Researcher: The target is an alpha/beta fold hydrolase from Acetobacteraceae: MILPWPLPHWGCIIGHSDGGIVALRLAAARVIQPEFVITAGAHWVLQENDPARQIYQTINLEKWRVMFGNQISVYNAENPEPDFGKLFTAATHMWLGCDEDAYPGASVKNIQCPLLVVHGDDDMLVSRQQGFELTEQVKGARLLNLPFAKHTLLEDMPERVFPFLQDFMKRITA

The starting design is a 68-residue minibinder: MDESRRESSRRFVDRLLEALREIRIDPDNVLIIFSSGRPALAGGLSAREIRDLARERGFNPVVVDTAF

This is the structural model for those sequences.
């Protein structure tokens, strides 16, 4: 995915999963200056012993096709030159951190805007330690950790998540 | 994907947009970034669906799906 736009003044960035990694990179590079960032279920670094590595290494085309058949059908219908094998290879290459800049790492310390880190205890991909450590790396960052919440917590538990998002947004703009 | 999850996602987006309006975020300067293609995810709305919903409510966000 190529992000085509340059240097706007943004009111906010909200990123989930891989989108959260991108949100952290954008804020850390200080190429844009958002009023705040909210991330949910995002790795900021993938350490050698991260348990997600086994998950990423065991994913194959067949498992992905079974899990996301509808999305693959939409991808095939809407792209002029679809190549799901190539898409899968590029995605897994990124998740395993094969490119040196796949994750922001220590650059998250450059983030100067308010940051809310959202994490679910039952997230099978992103450990609780990831959310906690990210929060410690960014001065002034806040952590919303939800028991029983899975990787898709923003969609799974909106009634539990939203009051804290709203409170965060009100406090940082007051 | 599960229609219950899609409806839950619509409600979340609606409430998020209302909160952004209350704090007077510029409706043209919102960036939403997500990934619908990660294997452990139970898919929700597409980027197009999120964009369409937001436009109905007076926002023009940039919505990026890093998987598609």

How does it sit?

Modeller: The structures and binding changes described here are computed predictions, not observations. The binder's first strand pairs, through the backbones of Leu31 and Ile33, with target Cys12, Ile14 and His16. Its first helix lays Phe12, Leu16, Ala19 and Ile23 on a hydrophobic surface that includes target Phe162, Leu165 and Met169.

Researcher: How does phenylalanine in place of Leu31 affect binding?

Modeller: Negligibly, by prediction. This strand position keeps its backbone pairing and its contact with target Ile13, while trading target Trp10 for target Ile32. The starting design remains the parent, the best so far, on which edits are made.

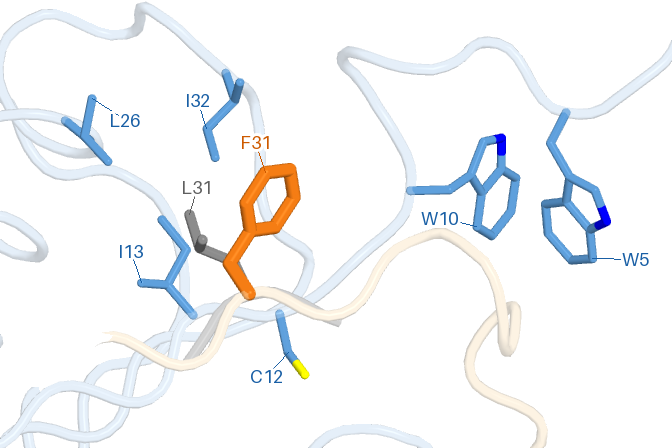
Phenylalanine (orange) in place of Leu31 (gray), with target residues including Trp10, Ile13 and Ile32 in blue. Throughout, dashed lines are the polar contacts of just the one model drawn; some don't hold up in repeat predictions, and the text doesn't count them.

Researcher: Does methionine in place of Leu31 strengthen binding?

Modeller: No, predicted binding stays about the same, so leucine stays. Methionine also meets target Trp10 and Ile13, suggesting that several sizeable hydrophobic side chains can serve here.

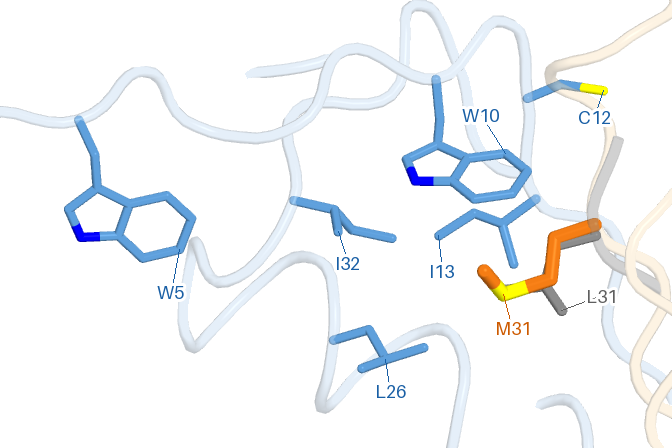
Methionine in place of Leu31, near target Trp10 and Ile13.

Researcher: Were the binder to carry valine in place of Glu22, how would it fare?

Modeller: Likely worse than the parent, which stands. The glutamate, on the first helix, only grazes target Gln166 and Lys170, and valine makes no lasting contact. Losing a negative charge near lysine may matter, as may valine's poor fit to helices.

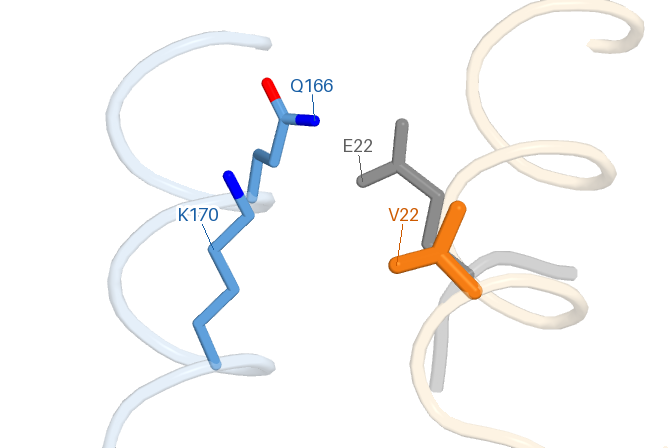
Valine in place of Glu22, with target Gln166 and Lys170.

Researcher: Consider serine in place of Arg15 with phenylalanine in place of Leu31. Do they raise, lower or preserve binding?

Modeller: They are predicted to preserve it, and neither is kept. Serine gives up the helix's salt bridge to target Glu159 but still touches target Phe162, while phenylalanine maintains the strand pairing. That bridge appears dispensable.

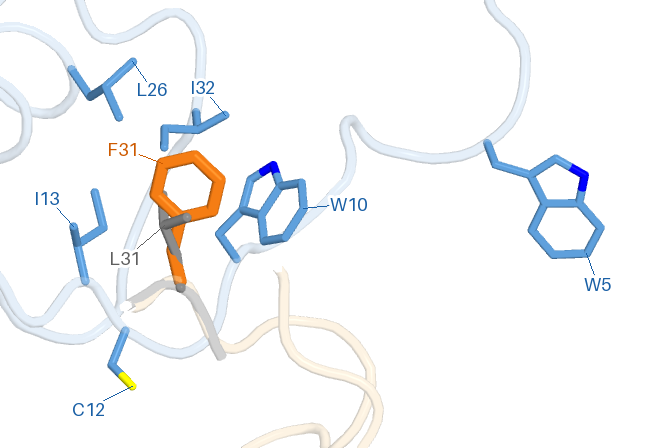
Phenylalanine in place of Leu31, near target Cys12 and Ile13.

Researcher: Would leucine in place of Arg15 with glycine in place of Ala40 mature affinity?

Modeller: Yes, predicted affinity improves, and this variant becomes the parent. Leu15 forgoes the salt bridge and rests against target Pro158 and Phe162, a nonpolar patch that plausibly suits it. In the binder's loop, Gly40 brushes target Thr152 and Glu155, where alanine had no stable contact, and Pro39 reaches target Phe68. Neither edit can be credited alone.

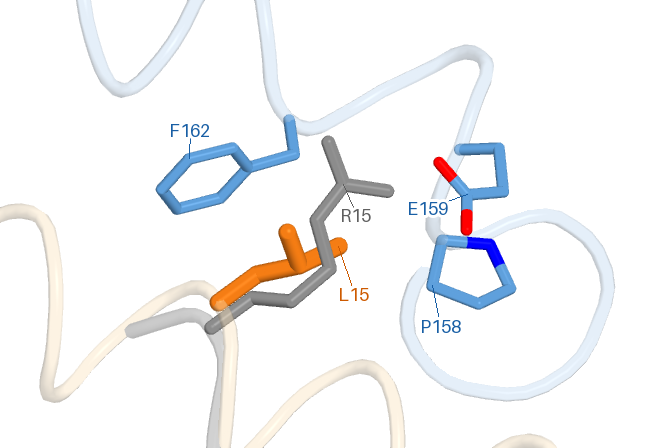
Leucine in place of Arg15, with target Pro158, Glu159 and Phe162.

Researcher: Could arginine in place of Asn29 boost binding?

Modeller: Yes, a boost is expected, and the edit joins the parent. This loop residue, just before the first strand, retains its hydrogen bonds to the backbone of target His9, Gly11 and Cys12 and its contact with target Trp10. The longer side chain also lies against target His9, which may explain the gain.

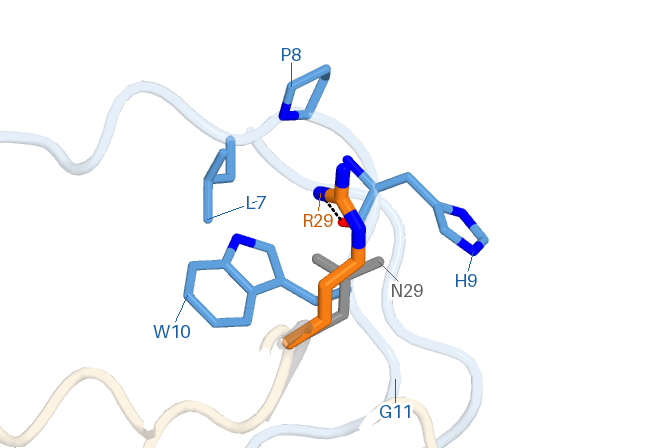
Arginine in place of Asn29, beside target His9, Trp10 and Gly11.

Researcher: What is the impact of phenylalanine in place of Leu15 with alanine in place of Ile33?

Modeller: Positive, by prediction, and both carry forward. Phe15 spans target Phe162, Leu165 and Gln166, leaving target Pro158. Ala33 keeps the strand pairing and touches target Gly19 and Val22, but no longer target Ile13 or Ala23. The binder shifts: its Leu31 reaches target Leu26 and its Leu41 target Gly15, while its Arg29 stops packing against target His9. A larger helix residue and a smaller strand residue may seat it better, though their effects cannot be separated.

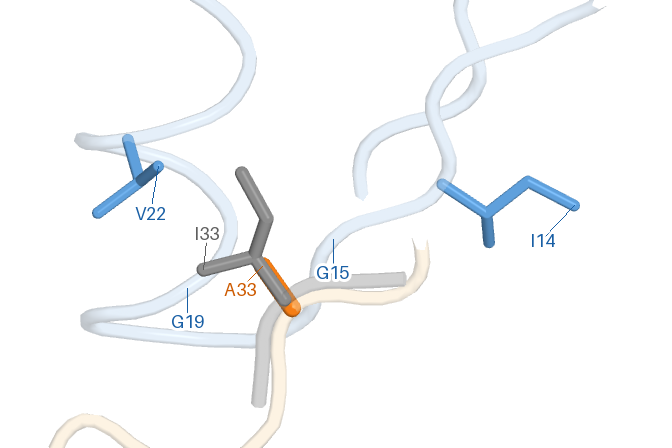
Alanine in place of Ile33, near target Gly19 and Val22, with the old binder overlaid on the new pose.

Researcher: Does leucine in place of Ile32 strengthen binding?

Modeller: No, modelled binding weakens, so isoleucine stays. Leucine presses on target Ile14, which isoleucine only skimmed, but the pose moves and binder Leu41 leaves target Gly15. Isoleucine's branching near the backbone may support this strand better.

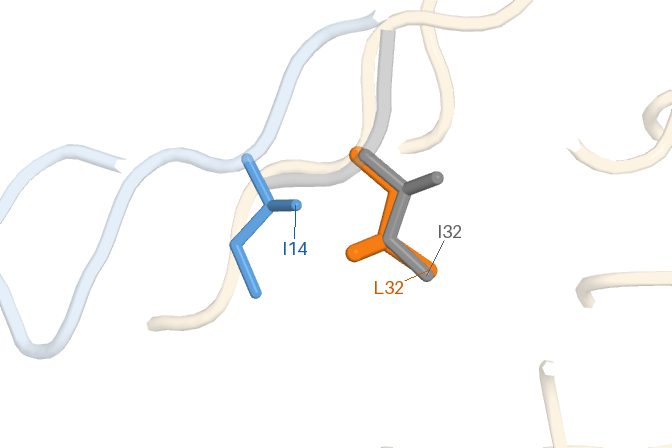
Leucine in place of Ile32, beside target Ile14, with the old binder overlaid on the new pose.

Researcher: How would the binder fare with glutamate in place of Asp65?

Modeller: Likely far worse than the parent, so the edit is dropped. Aspartate, on the second strand, hardly contacts target Met67. The longer glutamate comes near target Glu78, where like charges probably repel. The binder shifts, and its loop at Leu41 and Gly43 loses contacts with target Gly15, His16 and Glu155.

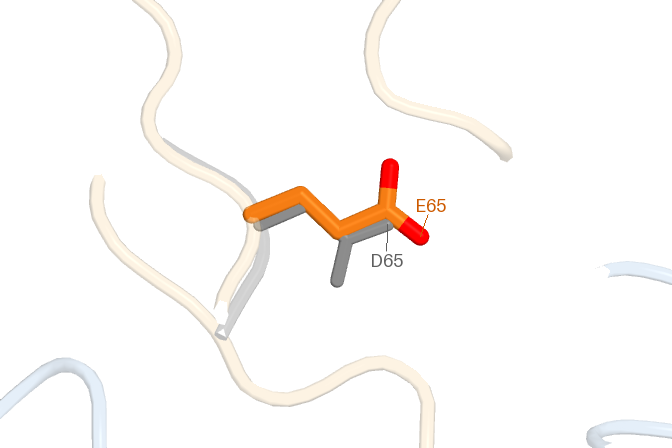
Glutamate in place of Asp65, with the old binder overlaid on the new pose and no target residue close enough to draw.

Researcher: Consider serine in place of Asp65. Which way does binding go?

Modeller: Down, by prediction, and aspartate stays. Serine has no lasting target contact, the pose shifts, and binder Pro39, Gly40 and Leu41 lose contacts. Repulsion cannot explain this result, so aspartate itself may help hold the binder in a favorable shape.

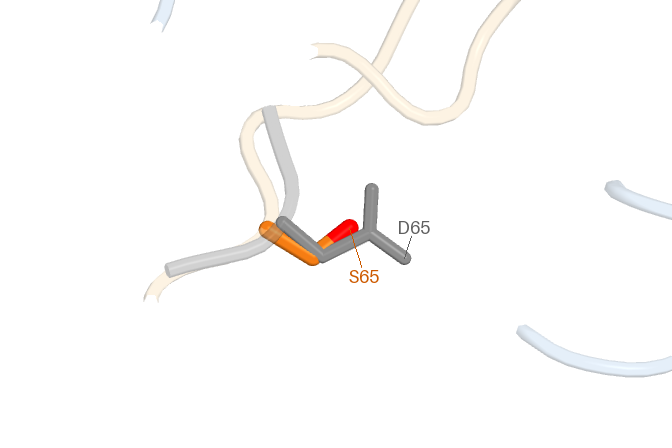
Serine in place of Asp65, with the old binder overlaid on the new pose and no target residue within drawing range.

Researcher: Would leucine in place of Phe15 with alanine in place of the binder's Phe68 mature affinity?

Modeller: No, computed affinity erodes, and the parent stands. Leu15 exchanges target Leu165 and Gln166 for target Pro158, while the terminal alanine loses the ring's contacts with target Trp64 and Met67. The pose also moves. Losing either aromatic ring could be responsible.

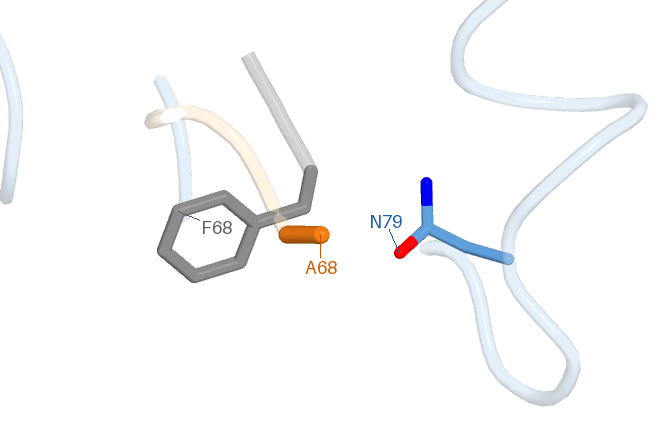
Alanine in place of binder Phe68, near target Asn79, with the old binder overlaid on the new pose.

Researcher: Could serine in place of Pro39 boost binding?

Modeller: No, it is expected to reduce binding, so proline stays. Proline rests on target Thr152, whereas serine only brushes that residue and target Glu155. Proline's rigidity may also keep this loop in position.

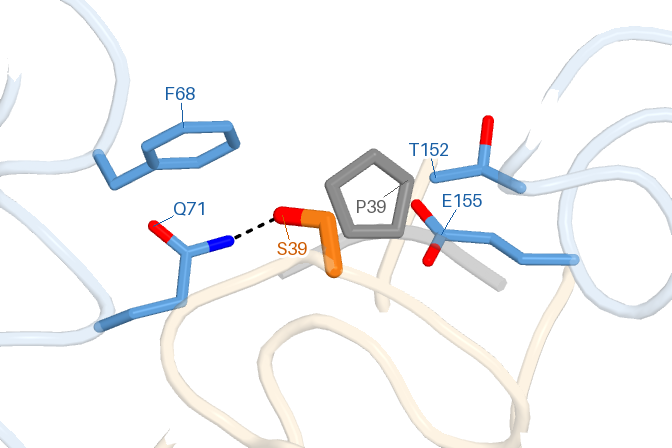
Serine in place of Pro39, with target Thr152 and Glu155.

Researcher: What is the impact of threonine in place of Ala19 with glutamate in place of Arg38?

Modeller: Negligible, by prediction, and neither is kept. On the helix, Thr19 adds target Gln166 to alanine's contact with target Met169, but binder Glu22 loses its hydrogen bond to that glutamine, perhaps an even trade. Loop position 38 has no persistent target contact with either charge.

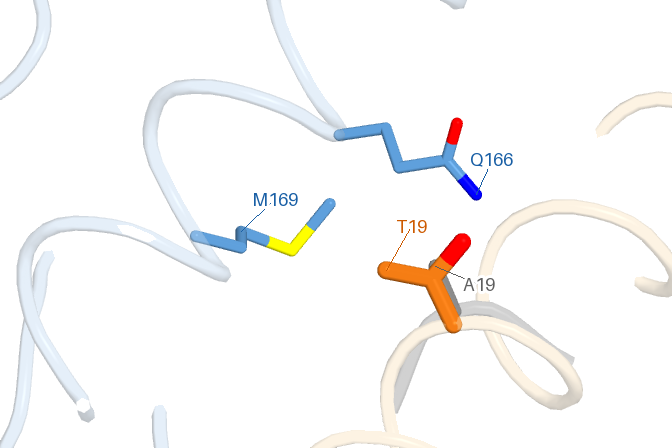
Threonine in place of Ala19, beside target Gln166 and Met169.

Researcher: Does asparagine in place of Ile23 strengthen binding?

Modeller: No, predicted binding weakens, and the parent stands. Isoleucine, at the helix's end, nestles among target Phe36, Met169, Lys170 and Thr173. Asparagine keeps the methionine contact and hydrogen-bonds to the lysine's backbone, but the pose shifts and binder Glu22 loses its salt bridge to that lysine. A polar bond seems a poor substitute for the hydrophobic packing.

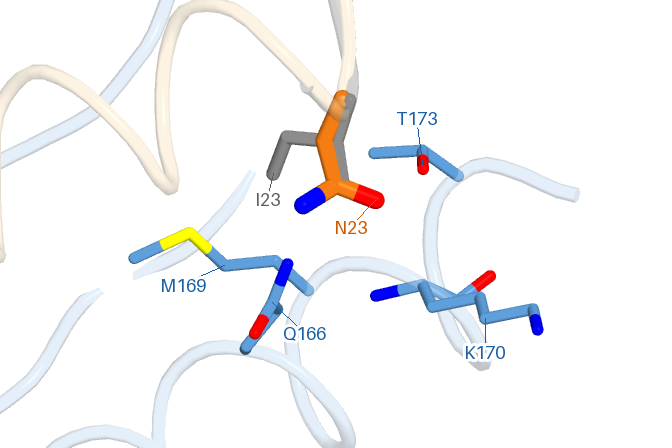
Asparagine in place of Ile23, near target Met169, Lys170 and Thr173, with the old binder overlaid on the new pose.

Researcher: Were the binder to carry valine in place of Phe12, how would it fare?

Modeller: Likely on par with the parent, which is retained. This helix position still touches target Phe162, swapping target Leu154 for Glu155. New contacts from binder Ser8 and Phe15 may offset those lost at its Leu20 and Glu22.

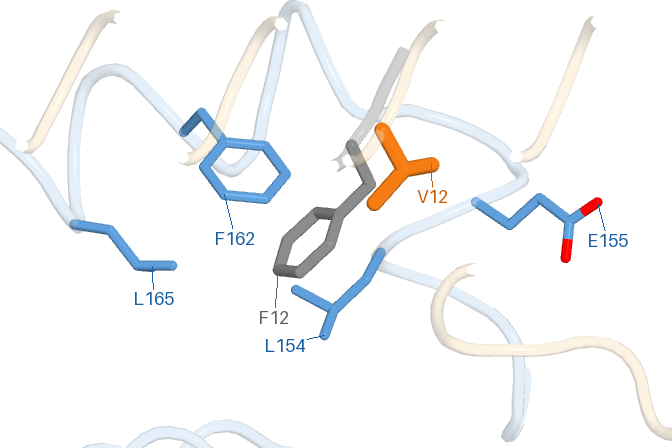
Valine in place of Phe12, with target Leu154, Glu155 and Phe162.

Researcher: Which design is best overall?

Modeller: The one carrying Phe15, Arg29, Ala33 and Gly40: MDESRRESSRRFVDFLLEALREIRIDPDRVLIAFSSGRPGLAGGLSAREIRDLARERGFNPVVVDTAF

It is predicted to bind far better than the starting design, and its interface is modelled with confidence.

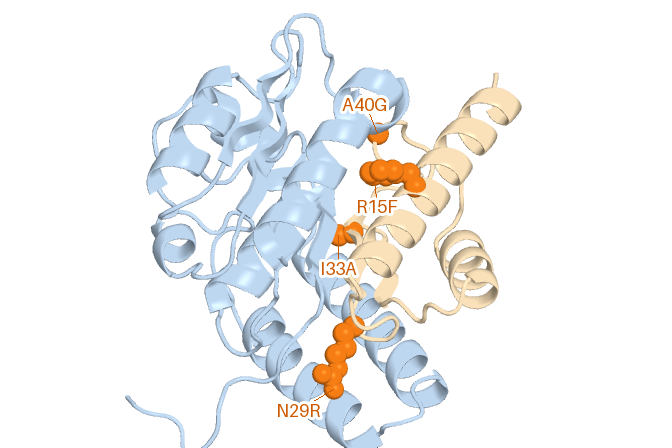
The final complex, with the target pale blue, the binder pale orange and side chains that differ from the start as orange spheres.

Researcher: What does this target want from a binder?

Modeller: The predictions favor a strand paired with target Cys12, Ile14 and His16. Binder position 31 accepts leucine, methionine or phenylalanine, position 32 prefers isoleucine to leucine, and arginine improves on asparagine at 29.

They also favor a hydrophobic helix face along target Phe162 to Thr173, with isoleucine at binder position 23, glutamate beside it at 22, and phenylalanine at 15 in combination with a small alanine at strand position 33. Position 12 tolerates valine. The binder's loop does best with Pro39 against target Thr152 and the backbone of Gly40 to Gly43 bonded to target Glu155.

They disfavor valine at binder position 22, asparagine at 23, serine at 39, and removing the rings at 15 and 68 together. They favor keeping Asp65 despite its slight contact, and especially avoiding a glutamate there that approaches target Glu78.